# Side-chain requirements of a minibinder against a mosquito MD-2-related protein

A proline, set in a loop beside leucine and isoleucine side chains, distinguished the site studied on the MD-2-related lipid-recognition domain-containing protein of Culicidae. All structures and binding outcomes described here were computational estimates, and none was measured.

Target sequence: MSKLLLFAVACLIVPSSFGQLEVQKCKKGSIPTKLVIEGCSKAPCTIVNGQNLKFSAEFINPTATNTLKAKVIPRLAGLTIPYELPKEHQDGCQKLNNAKCPLEANQRIEASGDVPVESPVSNVKINIEFQLHADSGIAVCFKIDAKVVNK

Starting 68-residue minibinder: QSPEEILREELLLTRQLAEQTMKSLRAVRARIAGNEAEAKKFRQWQNFYREVKAKHAMVIRMLRALAQ

Co-folded model of the target and the binder:
Amino acid sequence: MSKLLLFAVACLIVPSSFGQLEVQKCKKGSIPTKLVIEGCSKAPCTIVNGQNLKFSAEFINPTATNTLKAKVIPRLAGLTIPYELPKEHQDGCQKLNNAKCPLEANQRIEASGDVPVESPVSNVKINIEFQLHADSGIAVCFKIDAKVVNK
Amino acid sequence: QSPEEILREELLLTRQLAEQTMKSLRAVRARIAGNEAEAKKFRQWQNFYREVKAKHAMVIRMLRALAQ
Repeated sequence: MSKLLLFAVACLIVPSSFGQLEVQKCKKGSIPTKLVIEGCSKAPCTIVNGQNLKFSAEFINPTATNTLKAKVIPRLAGLTIPYELPKEHQDGCQKLNNAKCPLEANQRIEASGDVPVESPVSNVKINIEFQLHADSGIAVCFKIDAKVVNK
Repeated sequence: QSPEEILREELLLTRQLAEQTMKSLRAVRARIAGNEAEAKKFRQWQNFYREVKAKHAMVIRMLRALAQ
């Protein structure tokens, strides 16, 4: 009978998602199975203009691909803010920790990066859509709210 | 949240966005100096500014309609 009490205590120590984030789904592409953004435990993420953003993610690659291209689409009030990732951060194949391109279908991928934040818009909440484009289409897509602040 | 409260928030956001976009336009204009990449960026920001101003004006019209 005392074994049920031990299970109750163990269940009260719920594994916390240390910085793991909930994200919004897109119409196409899957969300990551794990996403961590350094300094952000819950959206909206406060990110500092002029500093780098450190992230790590895990996803299942849906289809075989030779390429992965990252795109970031910031939106506010239903408008798309002009933005392009720096070219050196557009190649998702350069951010993989447990694999290298070409990737296989249903392959578990771990990725991480350290990306500069340069935003002309600050002190308002913006919606950030992140896309990974594989050869056959969007493999990963998610949206997350962020607030860019100035130093 | 009422329709009026939503529109008042959008009014504030579009005003702030217009102010920040104008600062970005001025900064890019100072860097153009015959640089085609910066000139393209300037045109993209001009177009975005126009869109922001149009959204702001629409929110004002919708707020006025609610006051009827």

Binder helix 1 met target Leu76 and the stretch from Val121 to Val124, while helix 2 lay along the loop bearing that proline, Pro82. Each variant was made from, and compared with, the best design so far, termed the incumbent.

## 1. Serine in place of Phe48

Binder Phe48, on helix 2, rested against target Leu79, Thr80, Ile81 and Pro82. With serine there, predicted binding was greatly reduced. No reliable complex emerged, plausibly because a small polar group could not cover this largely nonpolar stretch.

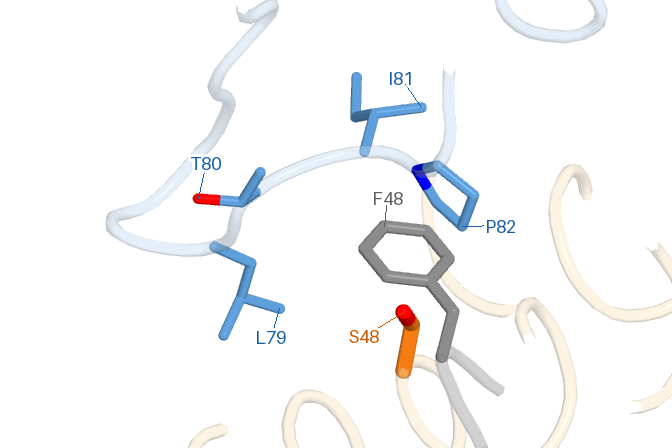
Serine (orange) in place of Phe48 (gray), overlaid on the earlier pose, with target Leu79 to Pro82 in blue. These views use one predicted model apiece and draw its polar contacts as dashes; the text goes by what most predictions agree on, which may be fewer bonds.

## 2. Isoleucine in place of Lys55

Binder Lys55, on helix 2, hydrogen-bonded to the backbone of target Ala77. The computed verdict on isoleucine was that it strongly destabilized binding. The pose was uncertain, but this side chain's inability to donate a hydrogen bond offered a likely cause.

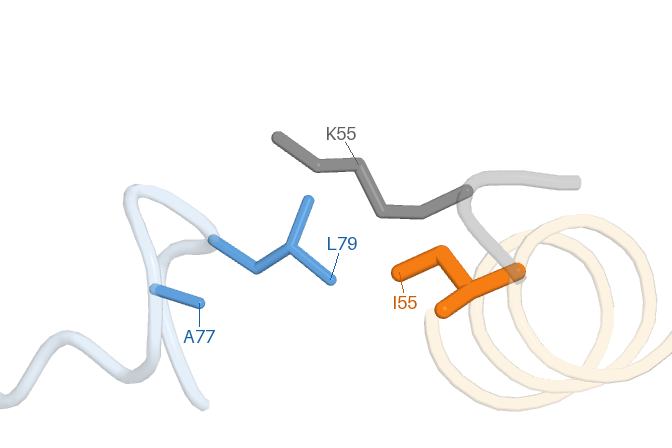
Isoleucine in place of Lys55, near target Ala77 and Leu79.

## 3. Tyrosine in place of Phe48

This mutation added a hydroxyl to the ring covering target Leu79 to Pro82. It amounted to a large downgrade in predicted binding. The binder could not be placed confidently, suggesting that the hydroxyl was poorly accommodated.

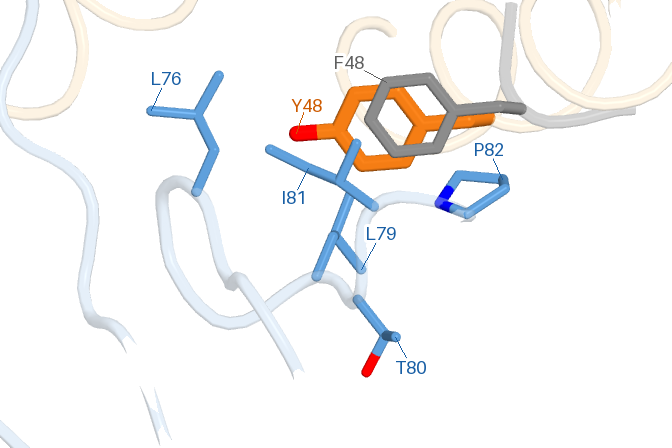
Tyrosine in place of Phe48, near target Leu76 and Leu79 to Pro82.

## 4. Isoleucine in place of Phe48

A branched aliphatic group replaced the ring lying on target Leu79 to Pro82. When it was introduced, modelled binding became much looser. No dependable pose resulted, and hydrophobicity alone appeared insufficient here.

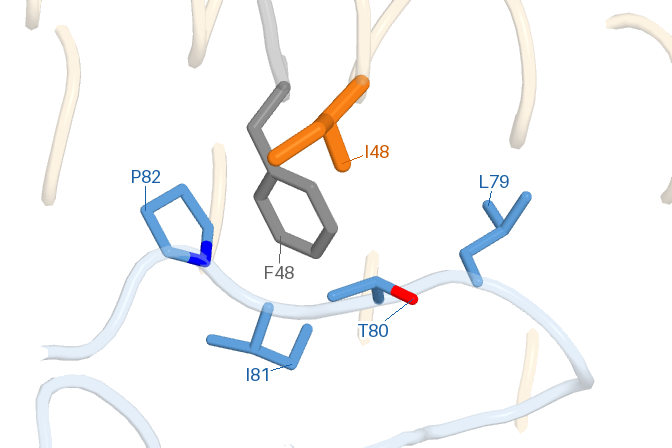
Isoleucine in place of Phe48, beside target Leu79 to Pro82.

## 5. Tryptophan in place of Leu13

Binder Leu13, on helix 1, touched target Val124. The tryptophan variant was predicted to bind worse. Its contacts remained unresolved, though the indole may have been too bulky for the space.

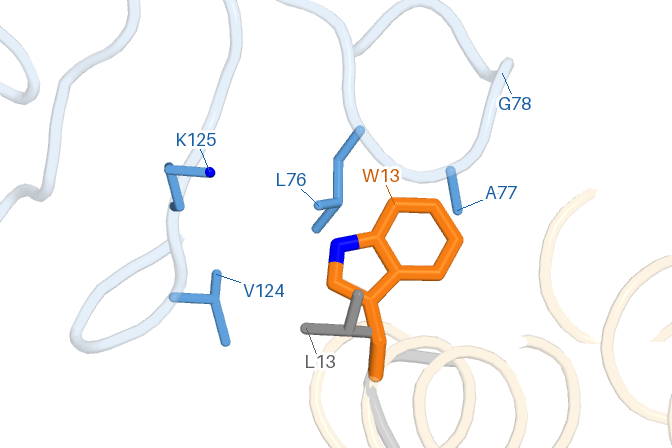
Tryptophan in place of Leu13, overlaid on the earlier pose near target Leu76 and Val124.

## 6. Tryptophan in place of Leu17 and arginine in place of Gln20

On helix 1, Leu17 contacted target Leu76 and Val121, while Gln20 touched target Val121 and Ser122 and hydrogen-bonded to the latter's backbone. What the pair did to predicted binding was weaken it severely. No credible pose remained; crowding was plausible, but neither mutation could be blamed individually.

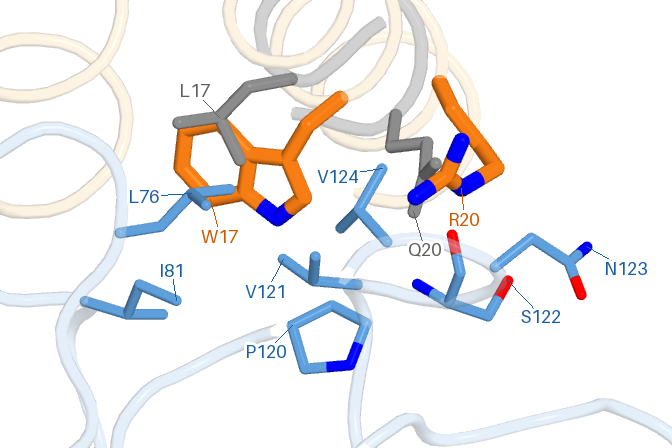
Tryptophan in place of Leu17 and arginine in place of Gln20, overlaid on the earlier pose near target Leu76, Val121 and Ser122.

## 7. Methionine in place of Phe48

A flexible thioether replaced the ring facing target Leu79 to Pro82. With this mutation applied, expected binding was reduced. The complex was poorly defined, and methionine presumably imitated the flat ring only in part.

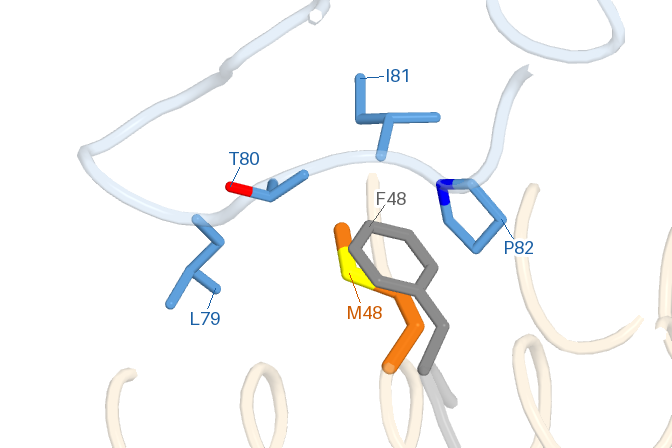
Methionine in place of Phe48, beside target Leu79 to Pro82.

## 8. Threonine in place of Gln20 and tyrosine in place of Phe48

Binder Gln20 had engaged target Val121 and Ser122, and Phe48 the target loop from Leu79 to Pro82. The combination was computed to destabilize binding. The loss was milder than with tyrosine alone, but without a trustworthy pose no contacts could explain the difference.

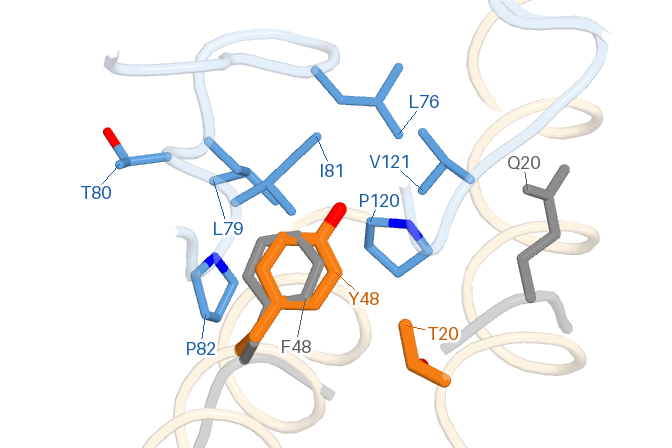
Threonine in place of Gln20 and tyrosine in place of Phe48, near target Leu79 to Pro82, Pro120 and Val121.

## 9. Glycine in place of Ala33

Ala33 sat in the loop between the binder's helices and made no stable target contact. Glycine proved an upgrade to predicted binding, and this variant became the incumbent. It also lacked stable contacts, so the interface did not explain the gain; glycine may have eased the turn.

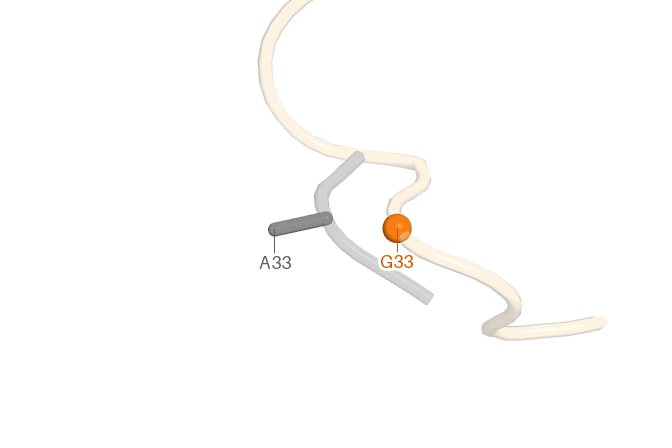
Glycine in place of Ala33, with no target residue close enough to draw.

## 10. Serine in place of Phe48, with Gly33 present

The ring against target Leu79 to Pro82 was now removed from the new incumbent. Once serine was introduced, modelled binding was far looser. The pose was again unreliable, suggesting that Gly33 could not compensate for the missing ring.

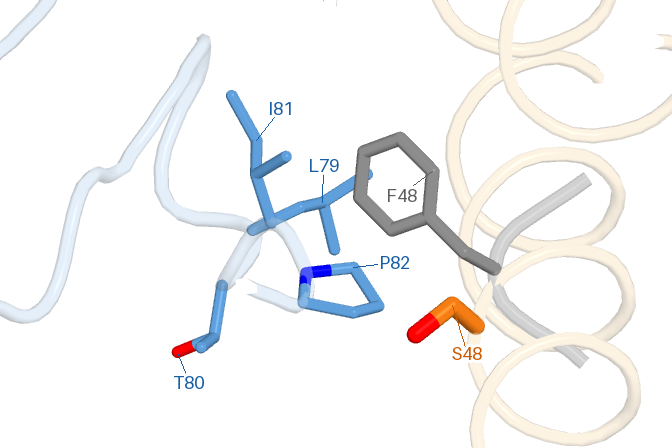
Serine in place of Phe48, beside target Leu79 to Pro82.

## 11. Alanine in place of Leu13 and aspartate in place of Ser24

On the incumbent's first helix, Leu13 touched target Leu76 and Val124, and Ser24 grazed target Pro120. This variant was predicted to bind about equally well and was not retained. Ala13 kept both partners, while Asp24 had no stable one.

Elsewhere, binder Glu10 reached target Ala77, binder Leu12 reached Val124, and binder Gln16 shifted from Val124 to Val121. These gains may have offset binder Gln20 losing its Val121 contact and its bond to Ser122.

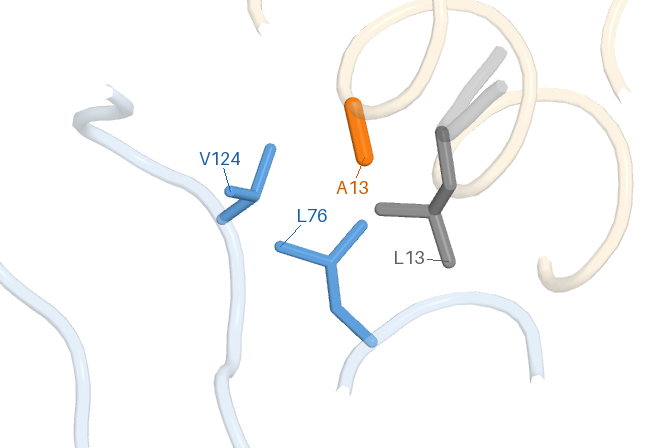
Alanine in place of Leu13, near target Leu76 and Val124.

## 12. Threonine in place of Phe48

A small, branched, polar residue replaced the ring spanning target Leu79 to Pro82. Its effect was to weaken predicted binding. Thr48 reached only Pro82, and although binder Trp45 gained target Ile81, binder Leu17 lost target Val121. Reduced coverage of the loop probably contributed.

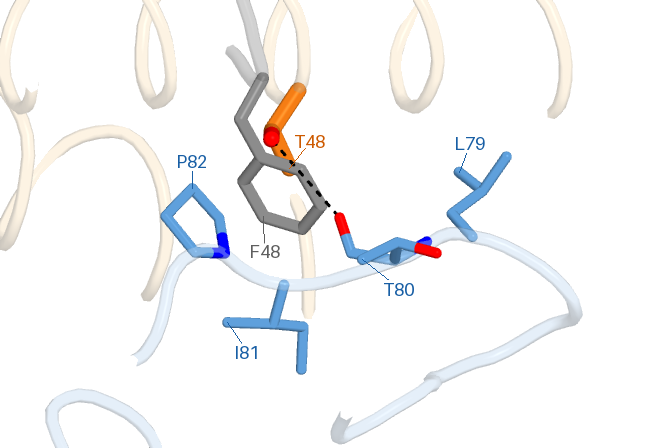
Threonine in place of Phe48, beside target Leu79 to Pro82.

## 13. Isoleucine in place of Gln44

Binder Gln44, on helix 2, only brushed target Pro82. With isoleucine there, predicted binding was enhanced, and the mutation joined Gly33 in the incumbent. Ile44 settled against Pro82, and binder Lys55 gained contact with target Leu79. A nonpolar side chain likely suited the proline ring better than an amide.

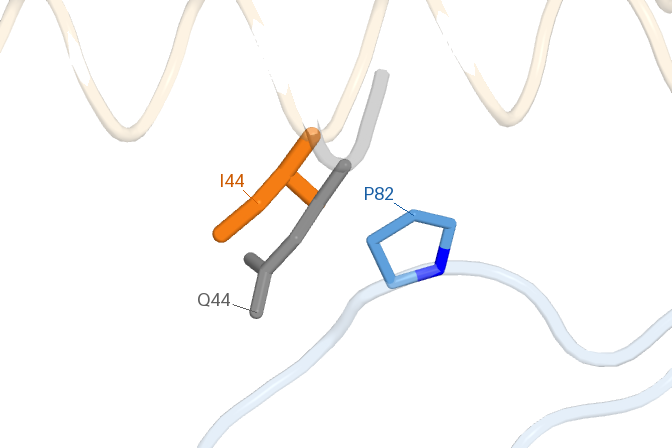
Isoleucine in place of Gln44, beside target Pro82.

## 14. Glycine in place of Ser24

Binder Ser24 made only marginal contact with target Pro120. The computed verdict on glycine was neutral, and the incumbent stood. Gly24 had no persistent contact, suggesting that serine contributed little in this background.

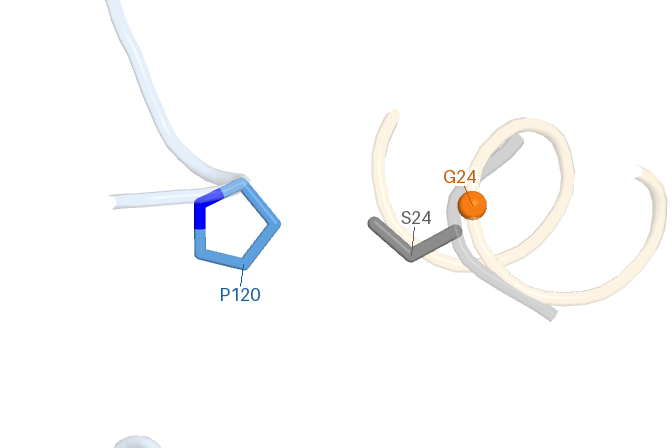
Glycine in place of Ser24, near target Pro120.

## 15. Tryptophan in place of Lys55

Binder Lys55 now both bonded to the backbone of target Ala77 and leaned on Leu79. Tryptophan represented a large downgrade in predicted binding. As with isoleucine, no reliable pose emerged, consistent with a need for a flexible chain ending in a hydrogen-bond donor.

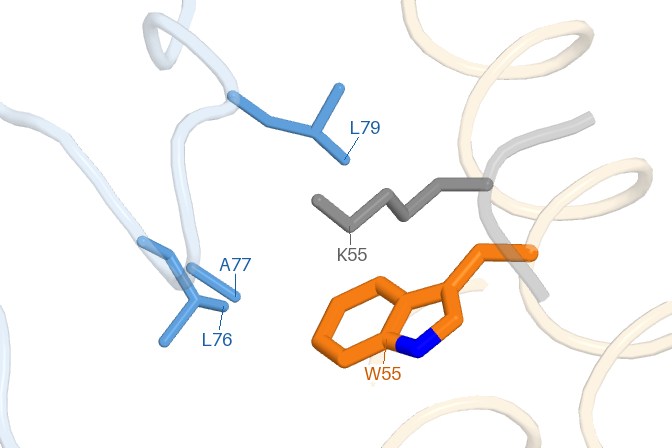
Tryptophan in place of Lys55, near target Leu76, Ala77 and Leu79.

## 16. Leucine in place of Phe48 and arginine in place of Lys55

In the incumbent, Phe48 covered target Thr80, Ile81 and Pro82, while Lys55 engaged target Ala77 and Leu79. When both mutations were introduced, modelled binding loosened greatly. Arg55 preserved the lysine's contacts, whereas Leu48 touched only Leu79 and Pro82, and binder Leu17 exchanged target Val121 for Ile81. Loss of the ring seemed the likelier cause, although arginine was not tested alone.

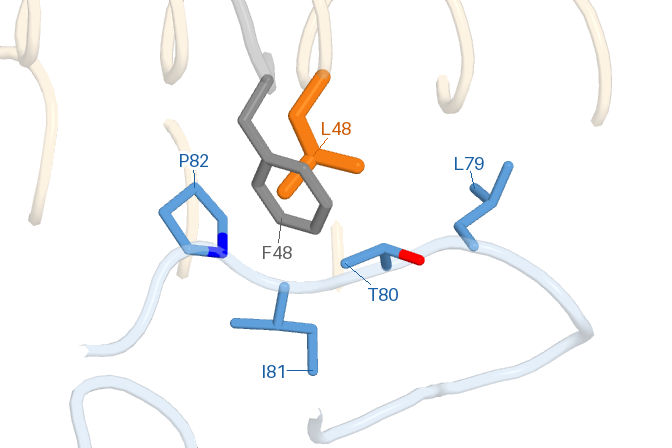
Leucine in place of Phe48, beside target Leu79 to Pro82.

## 17. Methionine in place of Ile44 and tyrosine in place of Trp45

On helix 2, Ile44 touched target Pro82, and Trp45 touched target Pro82 and Pro120. This variant was predicted to bind far better and became the incumbent. Met44 contacted both Pro82 and target Tyr83, while Tyr45 kept both prolines.

Binder Ser24 now rested on Pro120 and hydrogen-bonded to its backbone, and binder Arg31 formed a salt bridge with target Glu118. Binder Leu13 and Gln16 lost target Leu76 and Val124, respectively. A longer chain beside a smaller ring may have reseated the helices, but neither mutation could be credited separately.

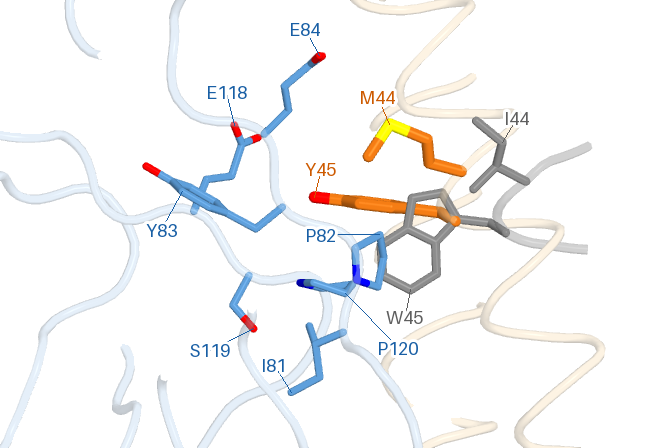
Methionine in place of Ile44 and tyrosine in place of Trp45, near target Pro82, Tyr83, Glu118 and Pro120.

## 18. Alanine in place of Gln20

Binder Gln20 touched target Val121 and hydrogen-bonded to the Ser122 backbone. What alanine did to predicted binding was weaken it sharply. Ala20 kept Val121 but lost the bond. Binder Arg31 and Lys40 also lost their salt bridges to target Glu118 and Glu84, and binder Met44 left Tyr83. The bond may have steadied this particular pose, since its loss had been tolerated in variant 11.

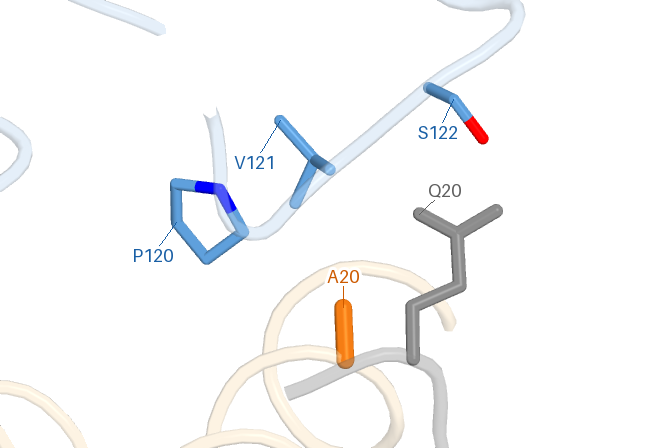
Alanine in place of Gln20, near target Pro120, Val121 and Ser122.

## The final design and the preferences of the site

Variant 17 was the best overall, with far better predicted binding than the starting design. It carried glycine in place of Ala33, methionine in place of Gln44 and tyrosine in place of Trp45.

Final sequence: QSPEEILREELLLTRQLAEQTMKSLRAVRARIGGNEAEAKKFRMYQNFYREVKAKHAMVIRMLRALAQ

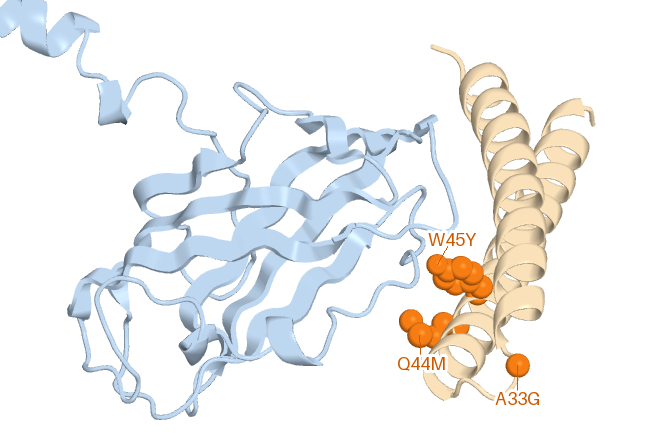
The final complex, with the target pale blue, the binder pale orange and side chains differing from the start as orange spheres.

The predictions favored broad, largely nonpolar coverage of target Leu79 to Tyr83 and Pro120. On the binder this meant phenylalanine at 48, supported by the pairing of Met44 and Tyr45, with Val52 against target Leu79 and Leu17 against target Leu76 and Val121. They also favored long hydrogen-bond donors reaching the target backbone, from Lys55 to Ala77 and from Gln20 to Ser122, and glycine in the binder's connecting loop. The final model added the Ser24 hydrogen bond and salt bridges from binder Arg31 and Lys41 to target Glu118 and from binder Lys40 to target Glu84, although these charges were never mutated.

The models disfavored every replacement tried for binder Phe48, even tyrosine, along with isoleucine or tryptophan at 55, alanine at 20, tryptophan at 13, and the joint enlargement of positions 17 and 20. Overall, they favored keeping the central phenyl ring and the backbone hydrogen bonds while extending nonpolar contact around target Pro82.